Q: The target is YhcF, a GntR-family DNA-binding transcriptional regulator from Bacillales: MSVQFDPTKAIYAQIADYYYQQICSCALAPGEKLPSVRETAQKLQVNPNTVSRSYLEMDRDGVTFSKRGQGTFVTTDLTVIANLKKTLAKKQMEDCVAYLRKLGYNNEDMVHALKQLLQEEKGT

The starting design is an 83-residue minibinder: MVEEAKKLEKFIKNPNVTLSQFDAYLEKFLDAYFEQEYSREEMRKILETLKRAYKVFEEKFGTNERSFRMLELIVEFLEEMLQ

Predicted starting complex, target first:
């Protein structure tokens, strides 16, 4: 497993993002069970209490829910998953735009650069 | 946080404490709980105290409240970590 955390940022939030990406891509399907707190702690080599915080936050976000004695599961509410995907994508796009403006890109430059990048990936 | 868990238990046992007051108290407890690390002995003491608090909550307010769900989750996480 090659998950690397940025130690300058909250680990529990990065664990949540790790699972959110899998949920948004459907690598973890709606209603699917997440690994236990212990299993995730072993897999990611993090303190189990940090994993617990992450799972509690995902539950507070409504992206997961808990069944007594059975564990933590991906929501079956597809609207929640769709909104999560939009939110995560928007945040990444905003960060990218902000950085490119620091490099002197205007809107037209950004559109051309993105189109060129996508054409290169498609041709390879 | 062992002593803070005991205070939480005393708080829920007070017959004059409302659901809203307990909700606010629990949020503060949880914020503090996640700011530090615990020995297995500390975790066991916290777990035992939270189990008692969760039972009292259930008797006073039932199981359909957000605070019950949060208490239930933290108890389950502690039980898993102590296995």
């Amino acid at each position: 497993m090659s998950v690397q955390f940025d130690p300058t940022k909250a680990i529990y939030a990065q664990i949540a993002d790790y699972y959110y990406q899998q949920i948004c891509s459907c690598a973890l399907a709606p209603g699917e069970k997440l690994p236990s707190v212990r299993e995730t702690a072993q897999k990611l080599q993090v303190n189990p209490n940090t994993v617990s915080r992450s799972y509690l936050e995902m539950d507070r976000d409504g992206v997961t829910f808990s069944k007594r004695g059975q564990g933590t599961f991906v929501t079956t509410d597809l609207t929640v998953i769709a909104n999560l995907k939009k939110t995560l994508a928007k945040k990444q796009m905003e960060d990218c735009v902000a950085y490119l403006r620091k490099l002197g890109y205007n809107n037209e430059d950004m559109v051309h650069a993105l189109k060129q990048l996508l054409q290169e990936e498609k041709g390879t | 946080m062992v002593e803070e868990a005991k205070k939480l238990e005393k708080f829920i046992k007070n017959p004059n404490v409302t659901l809203s007051q307990f909700d606010a108290y629990l949020e503060k407890f949880l914020d503090a709980y996640f700011e530090q690390e615990y020995s297995r002995e500390e975790m066991r003491k916290i777990l035992e105290t939270l189990k008692r608090a969760y039972k009292v909550f259930e008797e006073k307010f039932g199981t359909n409240e957000r605070s019950f769900r949060m208490l239930e989750l933290i108890v389950e996480f502690l039980e898993e970590m102590l296995q």

Where do they meet?

A: All structures and binding effects here are computed predictions, with no experimental measurements behind them. The binder's helices 2 and 4 cover a largely helical site. Binder F34, L73 and F77 lie on a patch that includes target V37, S52, Y55 and L56. Around it are the target's polar N47 and N49, acidic D59, and basic R38, R53, R60 and R68.

Q: Would changing the binder by F34D, E72Y and M81V make it better?

A: Probably not; it looks worse. Originally, binder F34 rests against target N49, S52, R53 and L56, binder E72 forms a salt bridge with target R68, and binder M81 touches target P48 and N49. The candidate has no reliable pose, and no single change can be blamed.

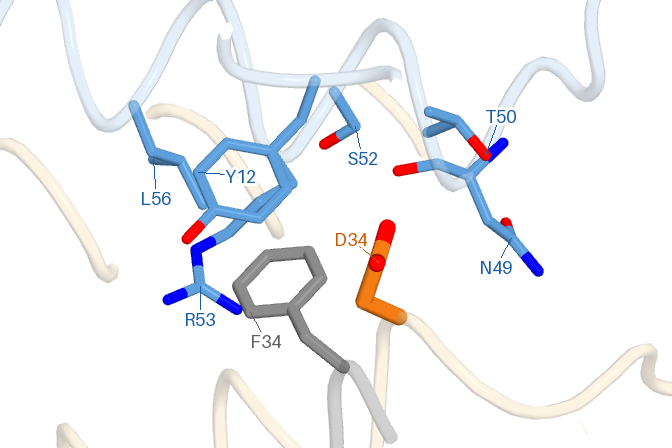
F34D is shown near target N49, S52, R53 and L56, with the old side chain gray, the new one orange and target residues blue. Throughout, dashed lines are the polar contacts of just the one model drawn; the discussion ignores those that don't recur across predictions.

Q: Is the L73V candidate going to bind the target worse?

A: Yes, it is predicted to. L73, on helix 4, touches target L56, D59 and S66. Valine is shorter and may fill that space less well in this background, but its placement is uncertain.

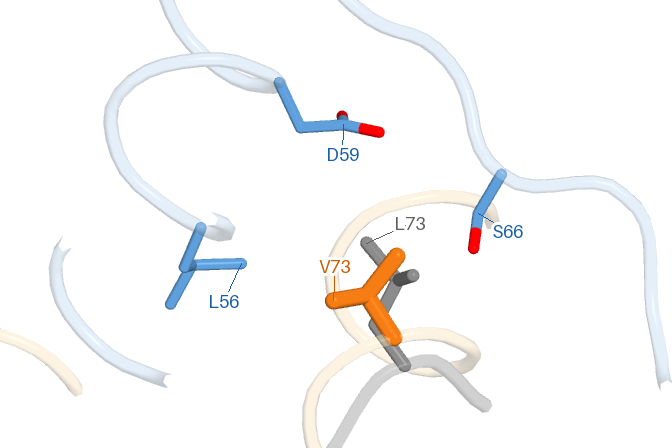
L73V is shown with target L56, D59 and S66.

Q: Does E35Y compromise binding relative to the running best?

A: Yes, by prediction it does. E35, on helix 2, has no stable target contact in the starting design, and the tyrosine candidate cannot be placed with confidence. The contacts leave this result unexplained.

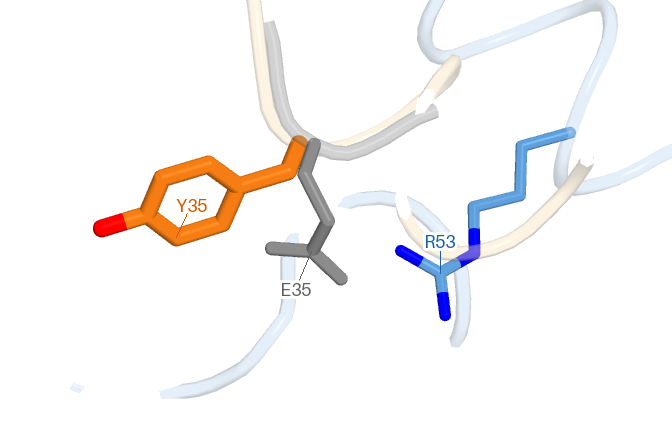
E35Y is shown with target R53.

Q: Does T49I weaken binding?

A: No, predicted binding looks unaffected. Neither side chain at this helix 3 position steadily engages the target. Elsewhere, binder I74 gains contact with target L56, while binder L73 loses target S66 and binder E80 loses its hydrogen bonds to target R38. The change is not kept.

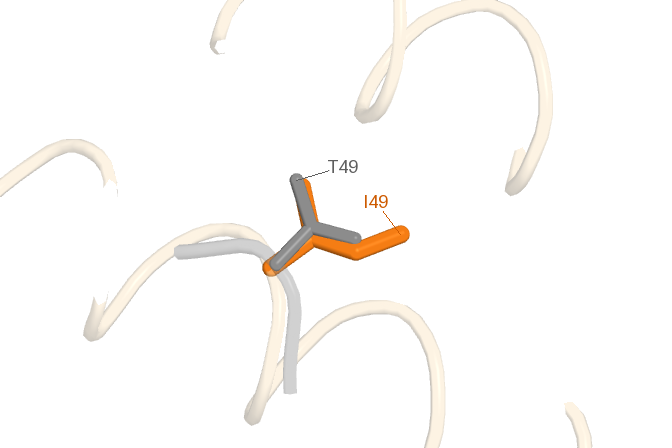
T49I is shown with no target residue close enough to draw.

Q: What is the expected outcome of F34V, E35K and E76R together?

A: Binding is likely impaired, so the starting design remains the running best. The changes remove the F34 ring from the target's surface and replace E76, which hydrogen-bonds to the backbone of target G69. Two charge reversals toward positive may also suit an arginine-rich site poorly, but there is no dependable pose and the effects cannot be separated.

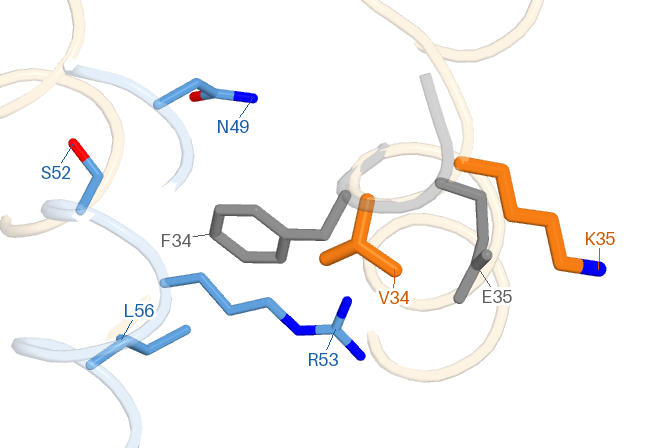
F34V and E35K are laid onto the earlier design's pose beside target N49, S52, R53 and L56.

Q: Would E76G make the binder better?

A: Probably, yes, and it becomes the running best. On helix 4, glycine gives up the hydrogen bond to target G69 and only grazes target R68. Binder E72 loses its salt bridge and L73 some packing. However, binder Y33 and Q36 gain backbone hydrogen bonds to target N49, and binder E37 settles against target N47. Glycine usually destabilizes helices, so the benefit may come from a shift in how the binder sits.

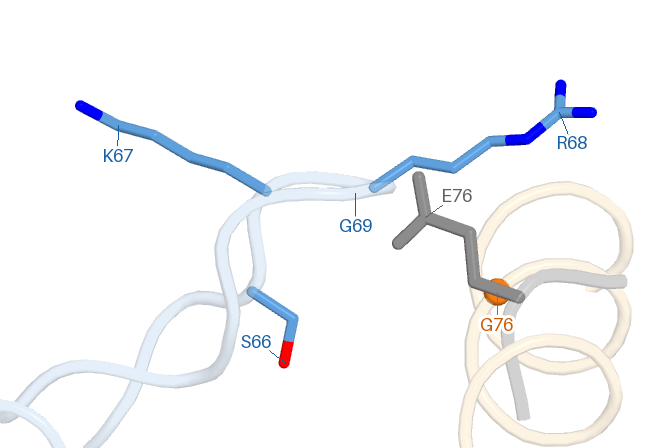
E76G is shown with target S66, K67, R68 and G69.

Q: Is the M70D candidate going to bind worse?

A: No, it is predicted to bind far better, and the change is kept. In the running best, M70 on helix 4 only brushes target R60. Aspartate forms a salt bridge with that arginine and touches target L56. Binder R66 also gains a salt bridge to target D59, and binder L73 regains target L56. An acid here plausibly offsets the repulsion between binder R66 and target R60.

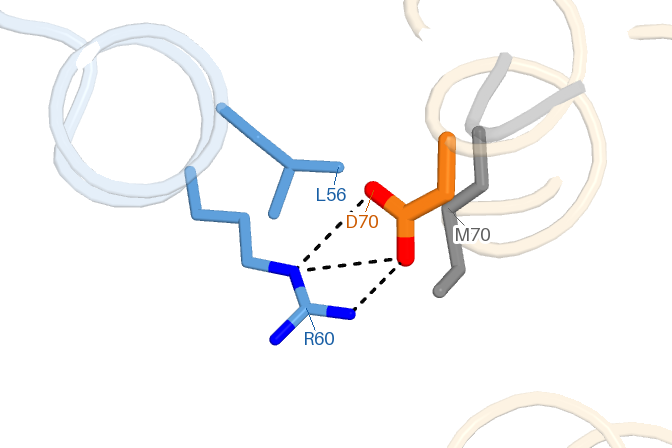
M70D is shown with target L56 and R60.

Q: Do F34W, R66I and E79K together compromise binding?

A: Yes, the predicted loss is large. Tryptophan touches the same target residues as F34. On helix 4, I66 loses the salt bridge to target D59, and K79 loses the one to target R68. Those missing charge pairs are a reasonable explanation, though the bulkier ring may contribute.

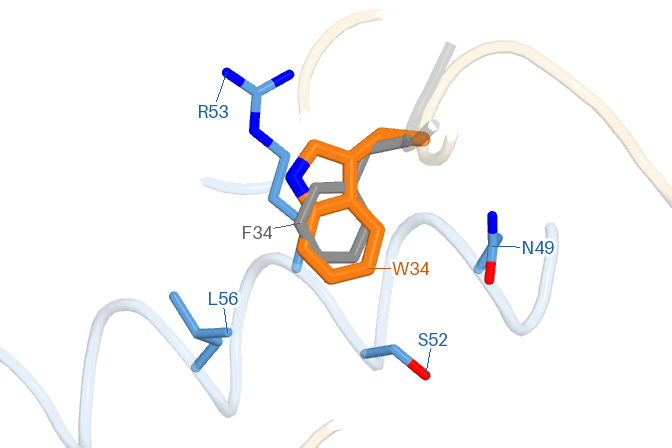
F34W is shown with target N49, S52, R53 and L56.

Q: Does D70W weaken binding?

A: Yes, greatly, according to the prediction. Tryptophan lies against target L56 and R60 but cannot make aspartate's salt bridge. Binder R66 also loses its pairing with target D59, and binder L73 leaves target L56. Bulk seems a poor substitute for charge here.

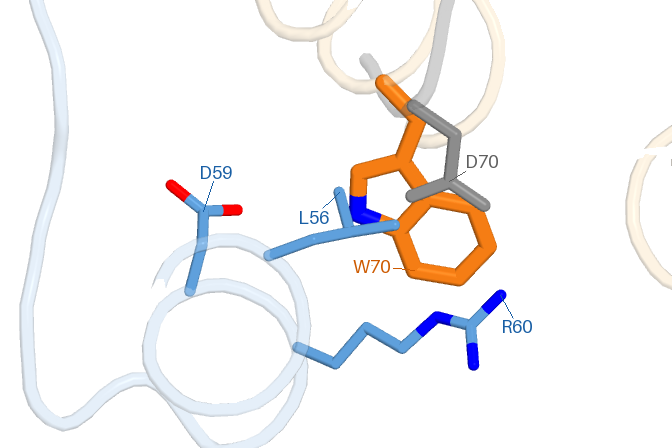
D70W is shown with target L56, D59 and R60.

Q: What should be expected of E27D, D70F and E80K?

A: Binding is likely much impaired. In the running best, E27 on helix 2 and D70 both pair with target R60, while binder E80 hydrogen-bonds to target S36 and R38. The candidate shortens one acid, removes another and reverses the last one's charge. That may spoil the charge match, but no trustworthy pose shows how.

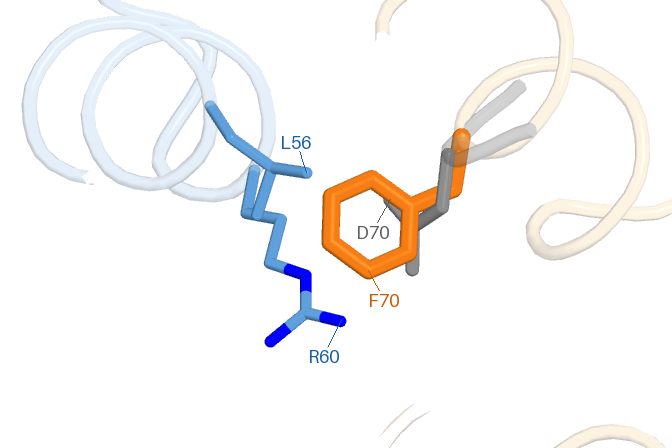
D70F is laid onto the earlier design's pose beside target L56 and R60.

Q: Would D70F alone make the binder better?

A: Probably not; it looks far worse. Phenylalanine touches target L56 and R60, yet the salt bridges from binder position 70 to target R60 and from binder R66 to target D59 both disappear. Methionine, tryptophan and phenylalanine all trail aspartate, suggesting that this position needs a small, negatively charged side chain.

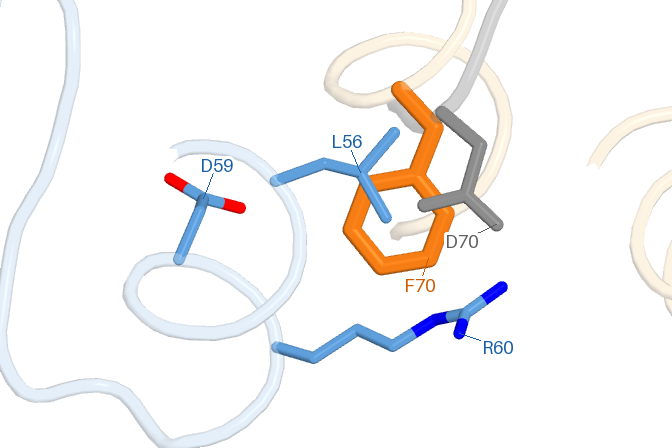
D70F is shown with target L56, D59 and R60.

Q: Is the E37D candidate going to bind worse?

A: No, it is expected to bind about equally, and is not carried forward. The shorter acid in this binder loop still hydrogen-bonds to target N47, though it no longer packs against it. Binder E80 loses its hydrogen bond to target S36, apparently at little cost.

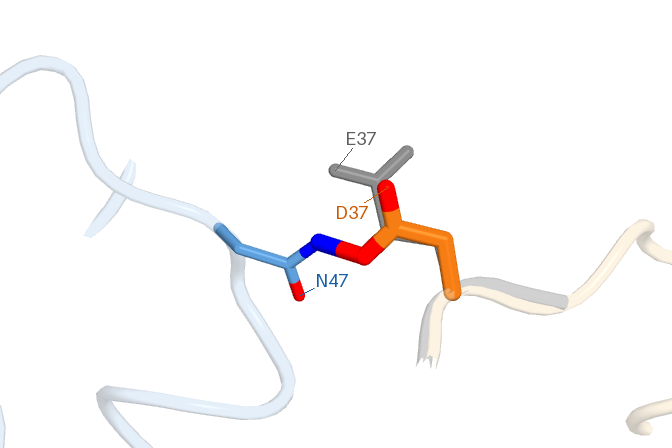
E37D is shown with target N47.

Q: Do R66Q, I74M and F77W compromise binding relative to the running best?

A: Yes, modelled binding suffers. All three lie on helix 4. Q66 replaces the salt bridge to target D59 with a hydrogen bond, and M74 loses isoleucine's contact with target L56. W77 keeps target V37, S52 and Y55 and adds L56. The lost charge pair or the altered packing could be responsible.

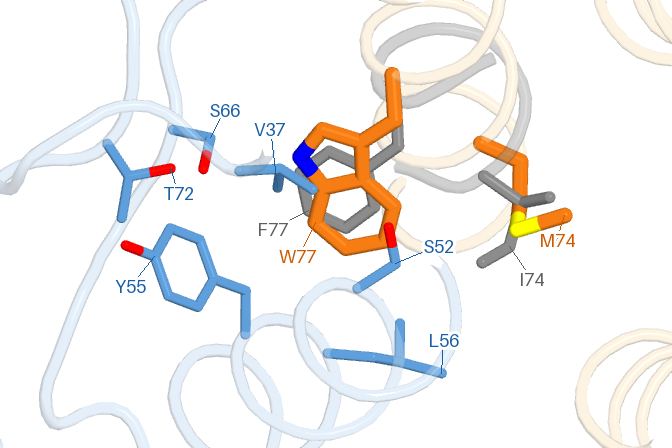
F77W and I74M are shown with target V37, S52, Y55 and L56.

Q: Does L30R weaken binding?

A: Yes, it is predicted to. L30, on helix 2, makes only glancing contact with target L56 and R60. Arginine puts a positive charge beside that same R60, so repulsion is the likely cause.

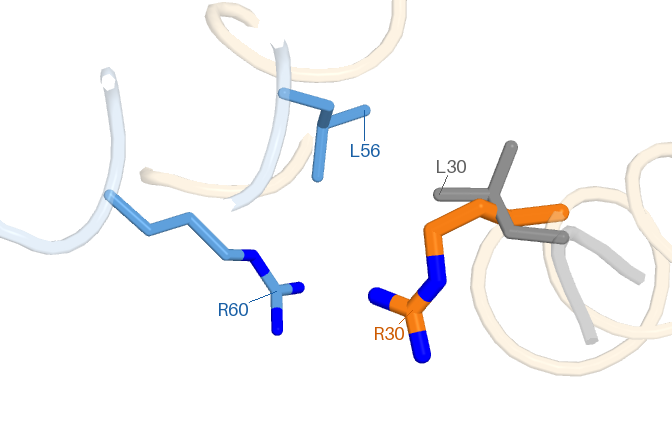
L30R is shown with target L56 and R60.

Q: What is the expected outcome of Y38F, L73V and V75I?

A: Binding is likely improved, and all three changes join the running best. Binder loop residue F38 skims target N49, as tyrosine does. V73 keeps target L56 and trades target D59 for S66, while I75 turns a faint contact with target R68 into packing. Binder F77 gains target S66, although binder Y33, E80 and M81 each lose a contact. No single change can take the credit. L73V alone is unfavorable in the starting design, so either its effect depends on context or its companions outweigh it.

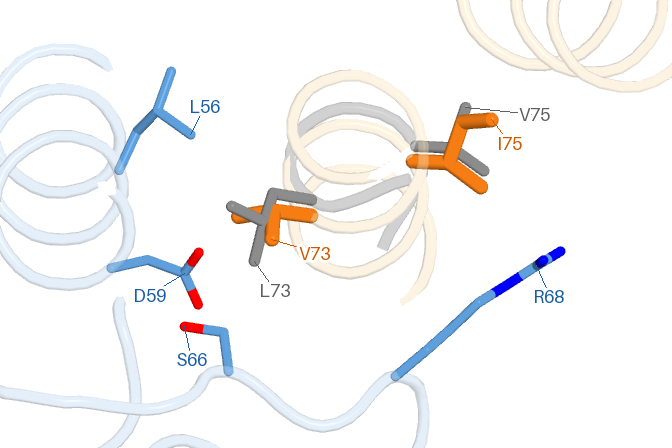
L73V and V75I are shown with target L56, D59, S66 and R68.

Q: Would Y33Q make the binder better?

A: Probably not; it looks far worse. Y33, on helix 2, lies against target N49 and makes a backbone hydrogen bond to it, whereas glutamine hardly reaches it. Binder F34, E35 and E37 also lose interactions with target L56, R53 and N47, respectively, while binder E27 gains a salt bridge to target R53. The ring may hold this whole stretch in position.

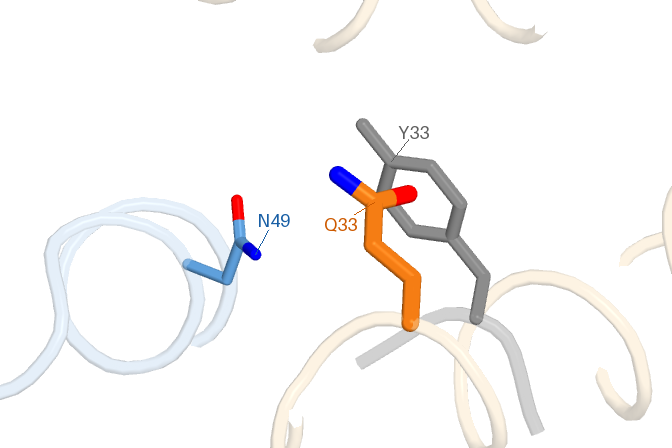
Y33Q is shown with target N49.

Q: Which design is best overall?

A: The one carrying Y38F, M70D, L73V, V75I and E76G, which has a confidently modelled interface and is predicted to bind far better than the start: MVEEAKKLEKFIKNPNVTLSQFDAYLEKFLDAYFEQEFSREEMRKILETLKRAYKVFEEKFGTNERSFRDLEVIIGFLEEMLQ

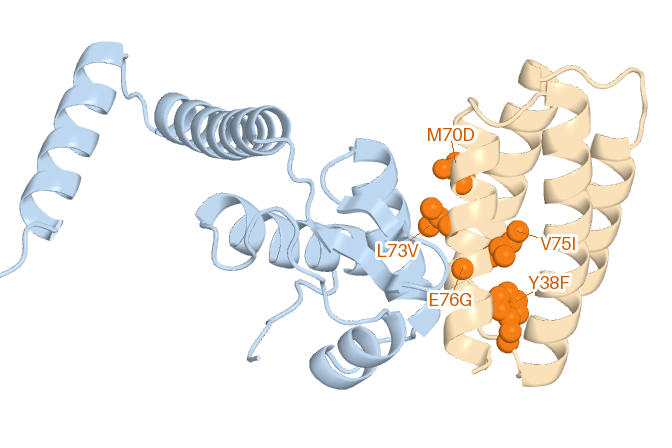
The final complex is shown with the target pale blue, the binder pale orange and side chains that differ from the start as orange spheres.

Q: What does this target want from a binder?

A: The predictions favor acids facing its arginines. The clearest case is binder D70 against target R60. Binder E27 also pairs with that arginine, binder D31 and E35 with target R53, and binder E79 with target R68. Positive charge fits opposite target D59, where binder R66 and R69 sit.

They also favor keeping the binder's aromatic contacts: Y33 on target N49, F34 across target N49, S52, R53 and L56, and F77 on target V37, S52 and Y55. Of these, only Y33 is tested alone. Aliphatic side chains at binder positions 73 to 75 cover target L56, S66 and R68. Glycine is preferred to glutamate at binder position 76, and either acid at binder position 37 serves target N47.

On the binder, the predictions argue against large hydrophobic residues at position 70, arginine at 30, tyrosine at 35, and trading the ring at 33 for glutamine.